The target was a phosphoribosylpyrophosphate synthetase from Saprospirales, or possibly one domain of it, and the binder was a 69-residue helical miniprotein.

Target sequence: MKLSKYRTMVDALNKLSQKGYKNGFKLRDKFLESLGSGKKYRPEDLCIVEYHRFEGETNPSDMSVVFALRSKNGEKGTVVSSYGTYANMSLISFLDKVKIQDRTAVAGK

Starting binder: QRSLVELARERIREIRSAPGLRLAAIIFRDELEEILRKAGKEASLERALRRFIRRASRILEAARAAARQ

The target site comprised a strand surface (Tyr51, Arg53, Glu55, Met63, Val65, Phe67, Tyr83), loops around Ser61 and Gly84, and a helical stretch from Met89 to Asp96. The binder faced it with its second and third helices. All structures and outcomes were computed, and none was tested experimentally. Each mutant was compared with the parent sequence, the best design up to that point. All replacements were in the binder and came in groups, so individual effects could only be inferred.

## Mutant 1

Changing leucine 21 to alanine, leucine 23 to phenylalanine, lysine 38 to asparagine and isoleucine 59 to glutamate greatly decreased predicted affinity. No reliable binding position emerged. Leu23 had nestled against target Phe67, Leu95 and Ile100, where a ring may not have fitted, and Glu59 put a charge where isoleucine had touched target Tyr83.

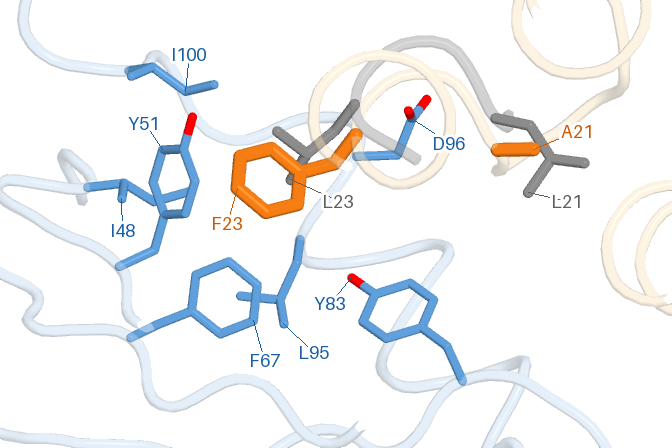
Leucine 23 to phenylalanine and leucine 21 to alanine near target Phe67, Leu95 and Asp96, with old side chains gray, new ones orange and target residues blue. The close-ups each come from a single predicted structure, whose polar contacts are dashed; some don't hold up in repeat predictions, and the text doesn't count them.

## Mutant 2

With leucine 21 to aspartate, phenylalanine 28 to tyrosine, arginine 58 to lysine and alanine 63 to valine, predicted affinity decreased sharply. The binder's placement became uncertain. Possibly the added hydroxyl suited Phe28's spot against target Met63 and Tyr83 poorly, or target Asp96 repelled Asp21.

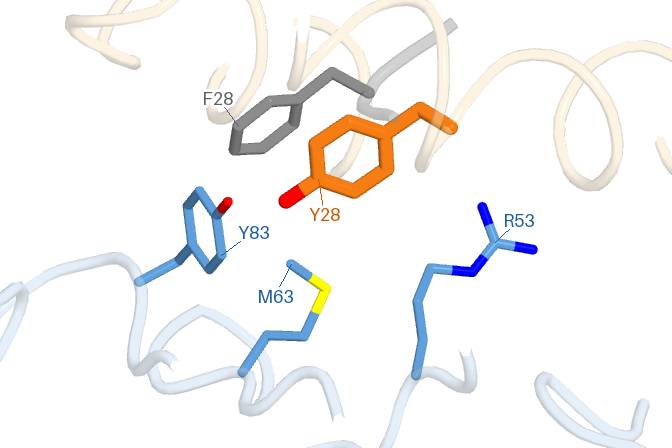
Phenylalanine 28 to tyrosine, with target Arg53, Met63 and Tyr83.

## Mutant 3

The replacements leucine 23 to isoleucine, isoleucine 26 to valine, glutamate 34 to aspartate and arginine 51 to leucine decreased predicted affinity. Asp34 preserved the salt bridge to target Arg53, but Leu51 could not form one with target Glu55. Ile23, branched closer to the backbone than leucine, lost target Leu95. Either loss could have contributed.

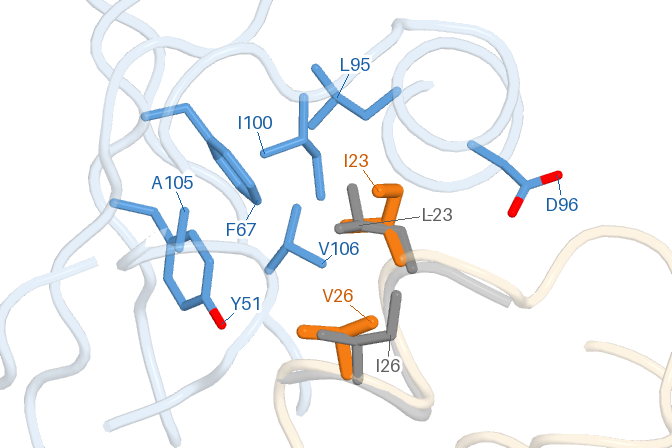
Leucine 23 to isoleucine and isoleucine 26 to valine, with target Tyr51, Phe67, Leu95 and Ile100.

## Mutant 4

Replacements of glycine 20 to alanine and isoleucine 26 to tyrosine left predicted affinity essentially unchanged. Both positions had only grazed the target. Ala20 now met target Ser93, and Tyr26 lay against target Tyr51 and Ile100, but binder Ile27 lost target Tyr83, perhaps offsetting these gains. The parent sequence was retained.

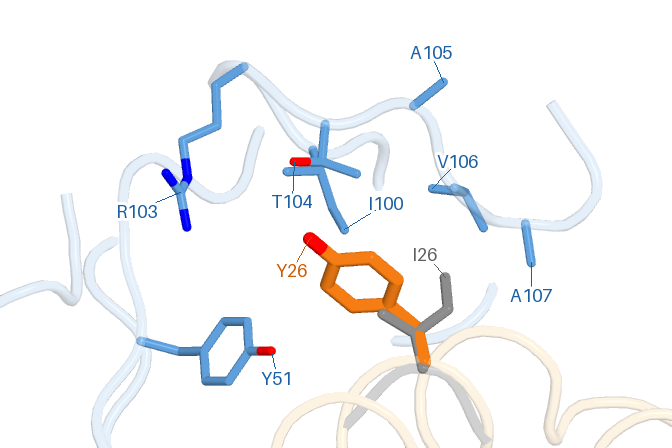
Isoleucine 26 to tyrosine, with target Tyr51, Ile100 and Arg103.

## Mutant 5

Alanine 24 to tyrosine, glutamate 31 to asparagine, arginine 55 to leucine and alanine 63 to valine together caused a large decrease in predicted affinity. Tyr24 gained contacts with target Ser81 and Ile92. However, Arg55 had formed a salt bridge to target Glu55 and lain along the Pro60–Met63 stretch, which the shorter, nonpolar leucine scarcely reached.

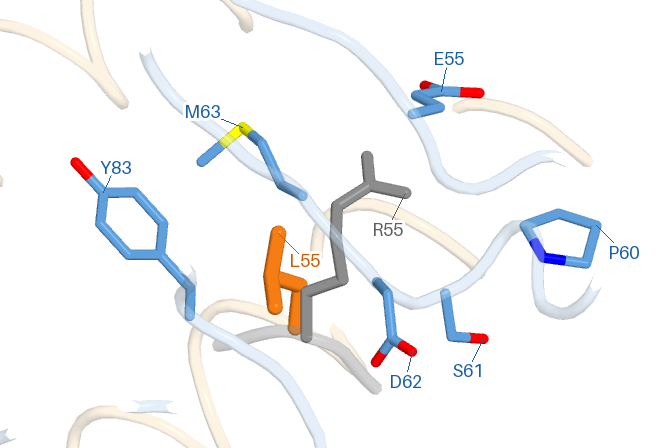
Arginine 55 to leucine, with target Glu55, Pro60, Ser61, Asp62 and Met63.

## Mutant 6

After isoleucine 59 to alanine and alanine 62 to serine, predicted affinity decreased. Both positions, in the third helix, gave up nonpolar contacts, with target Tyr83 and Met89 respectively. A new hydrogen bond from Ser62 to the backbone of target Gly84 apparently did not compensate.

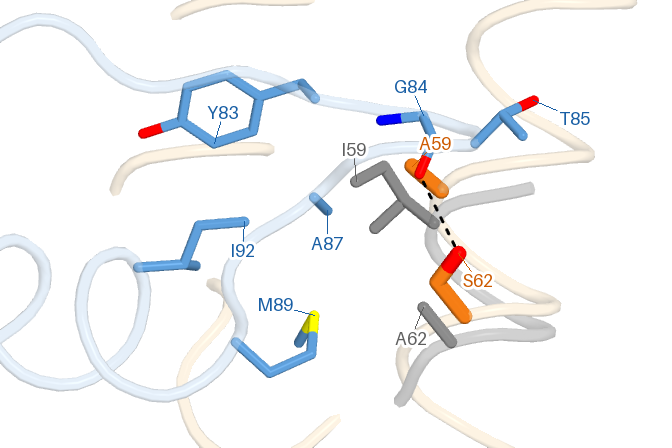
Isoleucine 59 to alanine and alanine 62 to serine, with target Tyr83, Gly84 and Met89.

## Mutant 7

This mutant carried leucine 21 to phenylalanine and lysine 38 to histidine, and its predicted affinity decreased. Phe21, in a binder loop, pressed more closely on target Met89 and Ile92 than leucine had, and His38 reached target Met1. These added contacts did not explain the result.

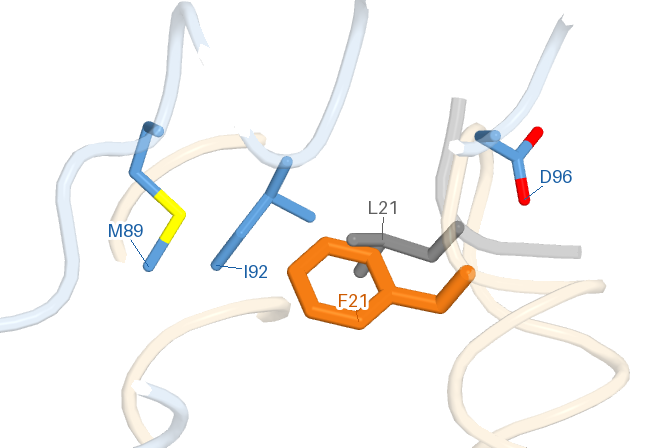
Leucine 21 to phenylalanine, with target Met89, Ile92 and Asp96.

## Mutant 8

Combining alanine 24 to phenylalanine with alanine 66 to proline decreased predicted affinity substantially. Phe24 reached target Ile92, but binder Ile27 and Phe28 both lost target Tyr83, suggesting that the ring crowded its neighbors away. Proline, lacking a backbone amide hydrogen, may also have disturbed the third helix.

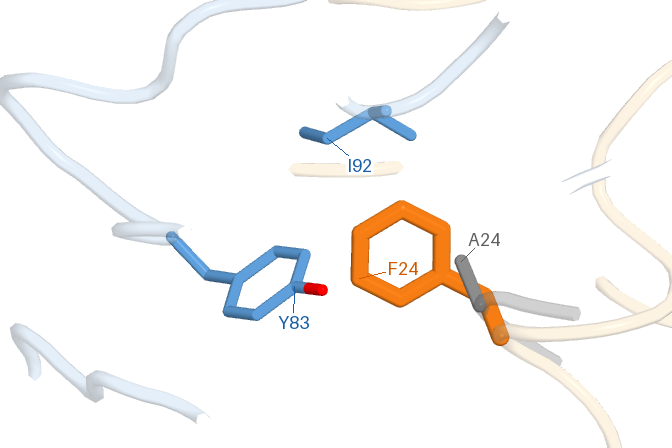
Alanine 24 to phenylalanine, with target Tyr83 and Ile92.

## Mutant 9

For alanine 24 to leucine with arginine 55 to glutamine, the decrease in predicted affinity was large. Added bulk at position 24 again coincided with binder Ile27 leaving target Tyr83. Gln55 kept a hydrogen bond to the backbone of target Pro60 but lost target Glu55, Asp62 and Met63, probably because it was shorter and uncharged.

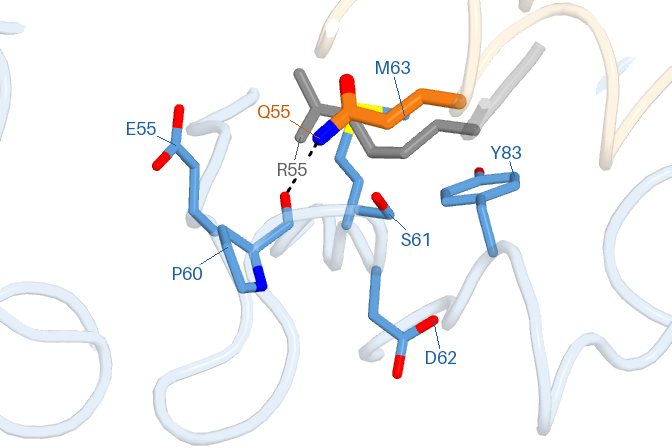
Arginine 55 to glutamine, with target Glu55, Pro60, Ser61, Asp62 and Met63.

## Mutant 10

Glycine 20 to alanine, alanine 24 to glutamine, aspartate 30 to threonine and lysine 38 to methionine decreased predicted affinity greatly. The complex could not be modelled with confidence. Asp30 had hydrogen-bonded to target Tyr51, and that bond may have been lost. Enlargement of Ala24, shared with mutants 5, 8 and 9, was another plausible cause.

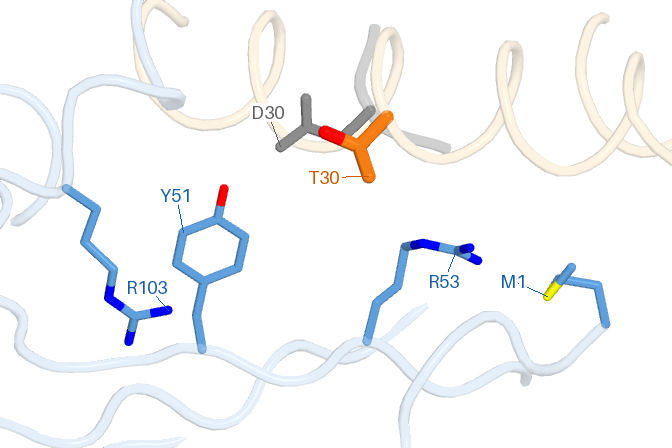
Aspartate 30 to threonine, with target Tyr51, Arg53 and Arg103.

## Mutant 11

When leucine 21 to arginine was paired with isoleucine 27 to threonine, predicted affinity decreased steeply. Arg21 made only glancing contacts, and the smaller, polar Thr27 lost target Phe67 and Tyr83. The binder shifted, separating its Phe28 from target Tyr83 and its Glu34 from target Arg53. Ile27 thus appeared to anchor the second helix.

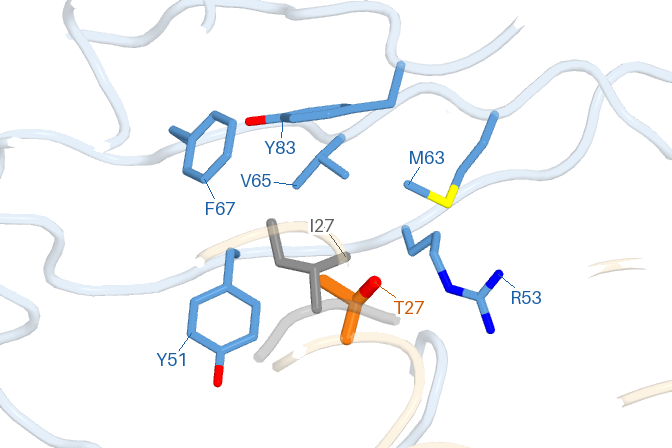
Isoleucine 27 to threonine, with target Tyr51, Arg53, Phe67 and Tyr83.

## Mutant 12

Aspartate 30 to glycine, arginine 54 to glycine, arginine 55 to tyrosine and arginine 58 to alanine made little difference to predicted affinity. Tyr55 hydrogen-bonded to target Glu55 and covered target Ser61, Asp62 and Met63, suggesting that reach and a polar tip could substitute for charge. Gly30 traded target Tyr51 for a backbone hydrogen bond to target Arg53, and Gly54 lost target Ser61. The parent sequence stayed in place.

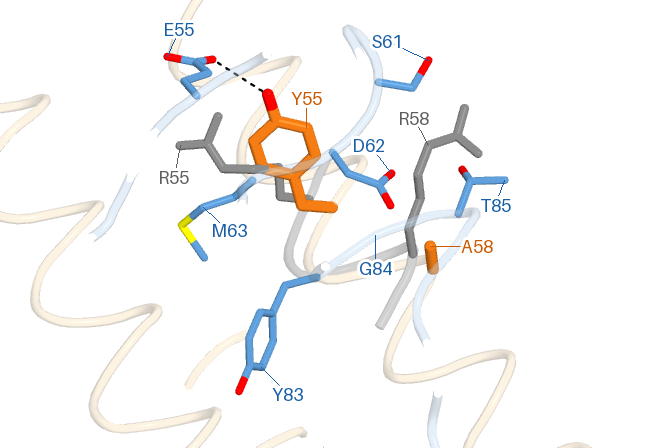
Arginine 55 to tyrosine and arginine 58 to alanine, with target Glu55, Ser61, Met63 and Gly84.

## Mutant 13

With arginine 58 to lysine and alanine 63 to histidine, predicted affinity increased. Lys58 kept target Gly84 but not Thr85, while His63, like alanine, only brushed target Met89. Binder Ile59 gained contact with that methionine, but these small changes offered no clear explanation. This mutant became the parent sequence.

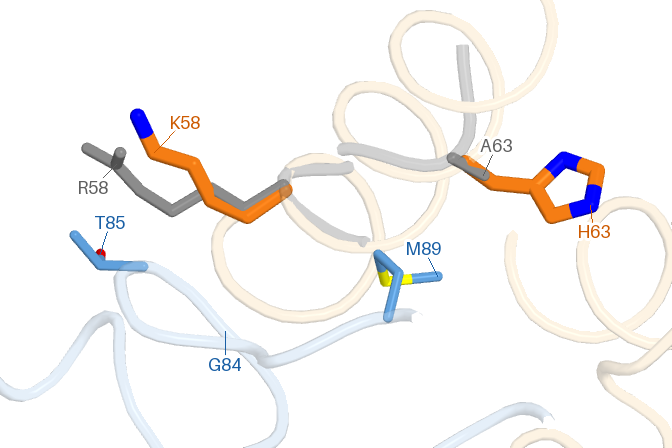
Arginine 58 to lysine and alanine 63 to histidine, with target Gly84, Thr85 and Met89.

## Mutant 14

Changing isoleucine 26 to arginine, aspartate 30 to glutamate, glutamate 31 to asparagine and isoleucine 59 to phenylalanine increased predicted affinity. Phe59 kept target Tyr83 and Met89 and extended to Gly84, Ala87 and Ile92, plausibly filling a largely nonpolar patch. Arg26 hydrogen-bonded to target Tyr51. The longer Glu30 kept its own bond to that tyrosine and formed a salt bridge to target Arg53, making up for the one lost at position 31. All four replacements passed into the parent sequence.

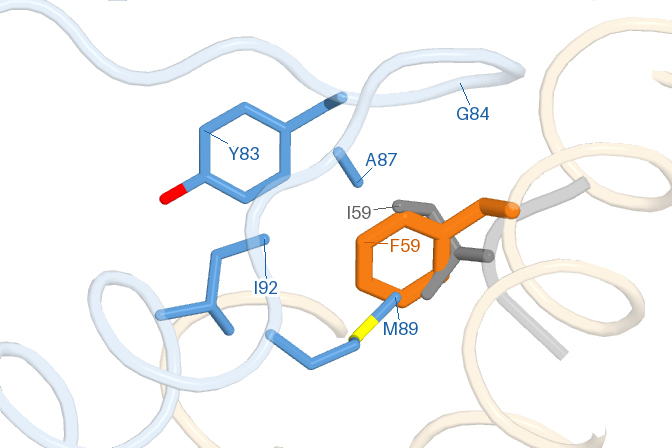
Isoleucine 59 to phenylalanine, with target Tyr83, Gly84, Ala87, Met89 and Ile92.

## Mutant 15

The set of arginine 22 to glycine, isoleucine 53 to valine, arginine 54 to alanine and histidine 63 to alanine brought a marked decrease in predicted affinity. No dependable complex was obtained. Arg22 had bonded to target Asp96 through its backbone, which flexible glycine may have loosened. His63, which rested on target Met89 in the parent sequence, was also removed.

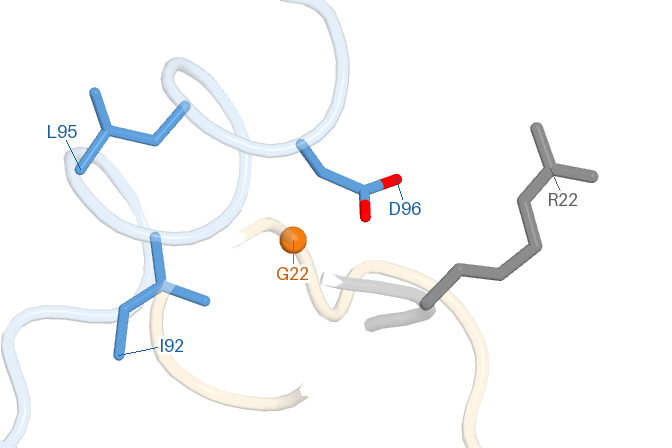
Arginine 22 to glycine, with the mutant overlaid on the parent sequence's pose beside target Ile92, Leu95 and Asp96.

## Mutant 16

Isoleucine 27 to threonine with glutamate 30 to glutamine decreased predicted affinity considerably. Ile27 had spanned target Tyr51, Arg53, Met63, Val65, Phe67 and Tyr83, whereas threonine retained only Met63, echoing its losses in mutant 11. Neutral Gln30 still hydrogen-bonded to target Tyr51 but lost the salt bridge to target Arg53.

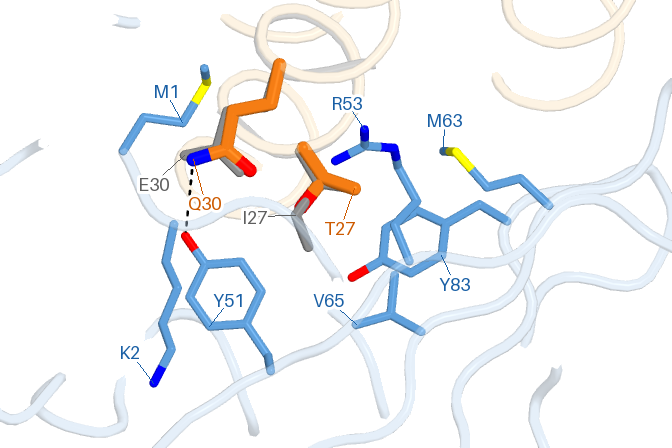
Isoleucine 27 to threonine and glutamate 30 to glutamine, with target Tyr51, Arg53, Met63, Val65 and Tyr83.

## Final design and interface preferences

Mutant 14, which included the replacements of mutant 13, was the best design. Its interface was modelled confidently, and its predicted affinity was far above that of the starting binder.

Final binder: QRSLVELARERIREIRSAPGLRLAARIFRENLEEILRKAGKEASLERALRRFIRRASKFLEAHRAAARQ

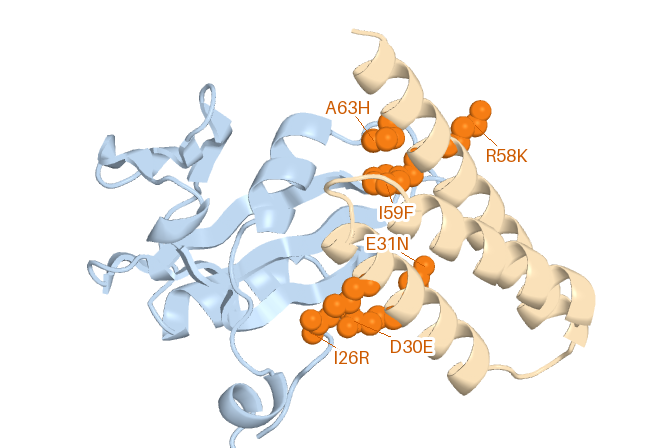
The final complex, with the target pale blue, the binder pale orange and side chains differing from the start as orange spheres.

The predictions favored a nonpolar core on the binder: Leu23 against target Phe67 and Leu95, Ile27 across the strands, Phe28 against target Met63 and Tyr83, and a small Ala24 beside that tyrosine. A large hydrophobic side chain such as Phe59 appeared to suit the patch between target Tyr83 and Ile92, with binder His63 and Ala66 alongside on target Met89.

Around this core, they favored acidic binder residues at 30 and 34 facing target Arg53, hydrogen bonds from binder Arg26 and Glu30 to target Tyr51, and backbone bonds from binder positions 22 and 23 to target Asp96. Target Glu55 was met by binder Arg51 and a long, polar-tipped residue at 55, either arginine or tyrosine.

Although no replacement was tested alone, the predictions argued against bulk at binder position 24, threonine at 27, shorter side chains at 55, and small or charged ones at 59. Every mutant that replaced binder Leu21 also had lower predicted affinity, and extra contacts at the edge of the site did not by themselves bring an increase.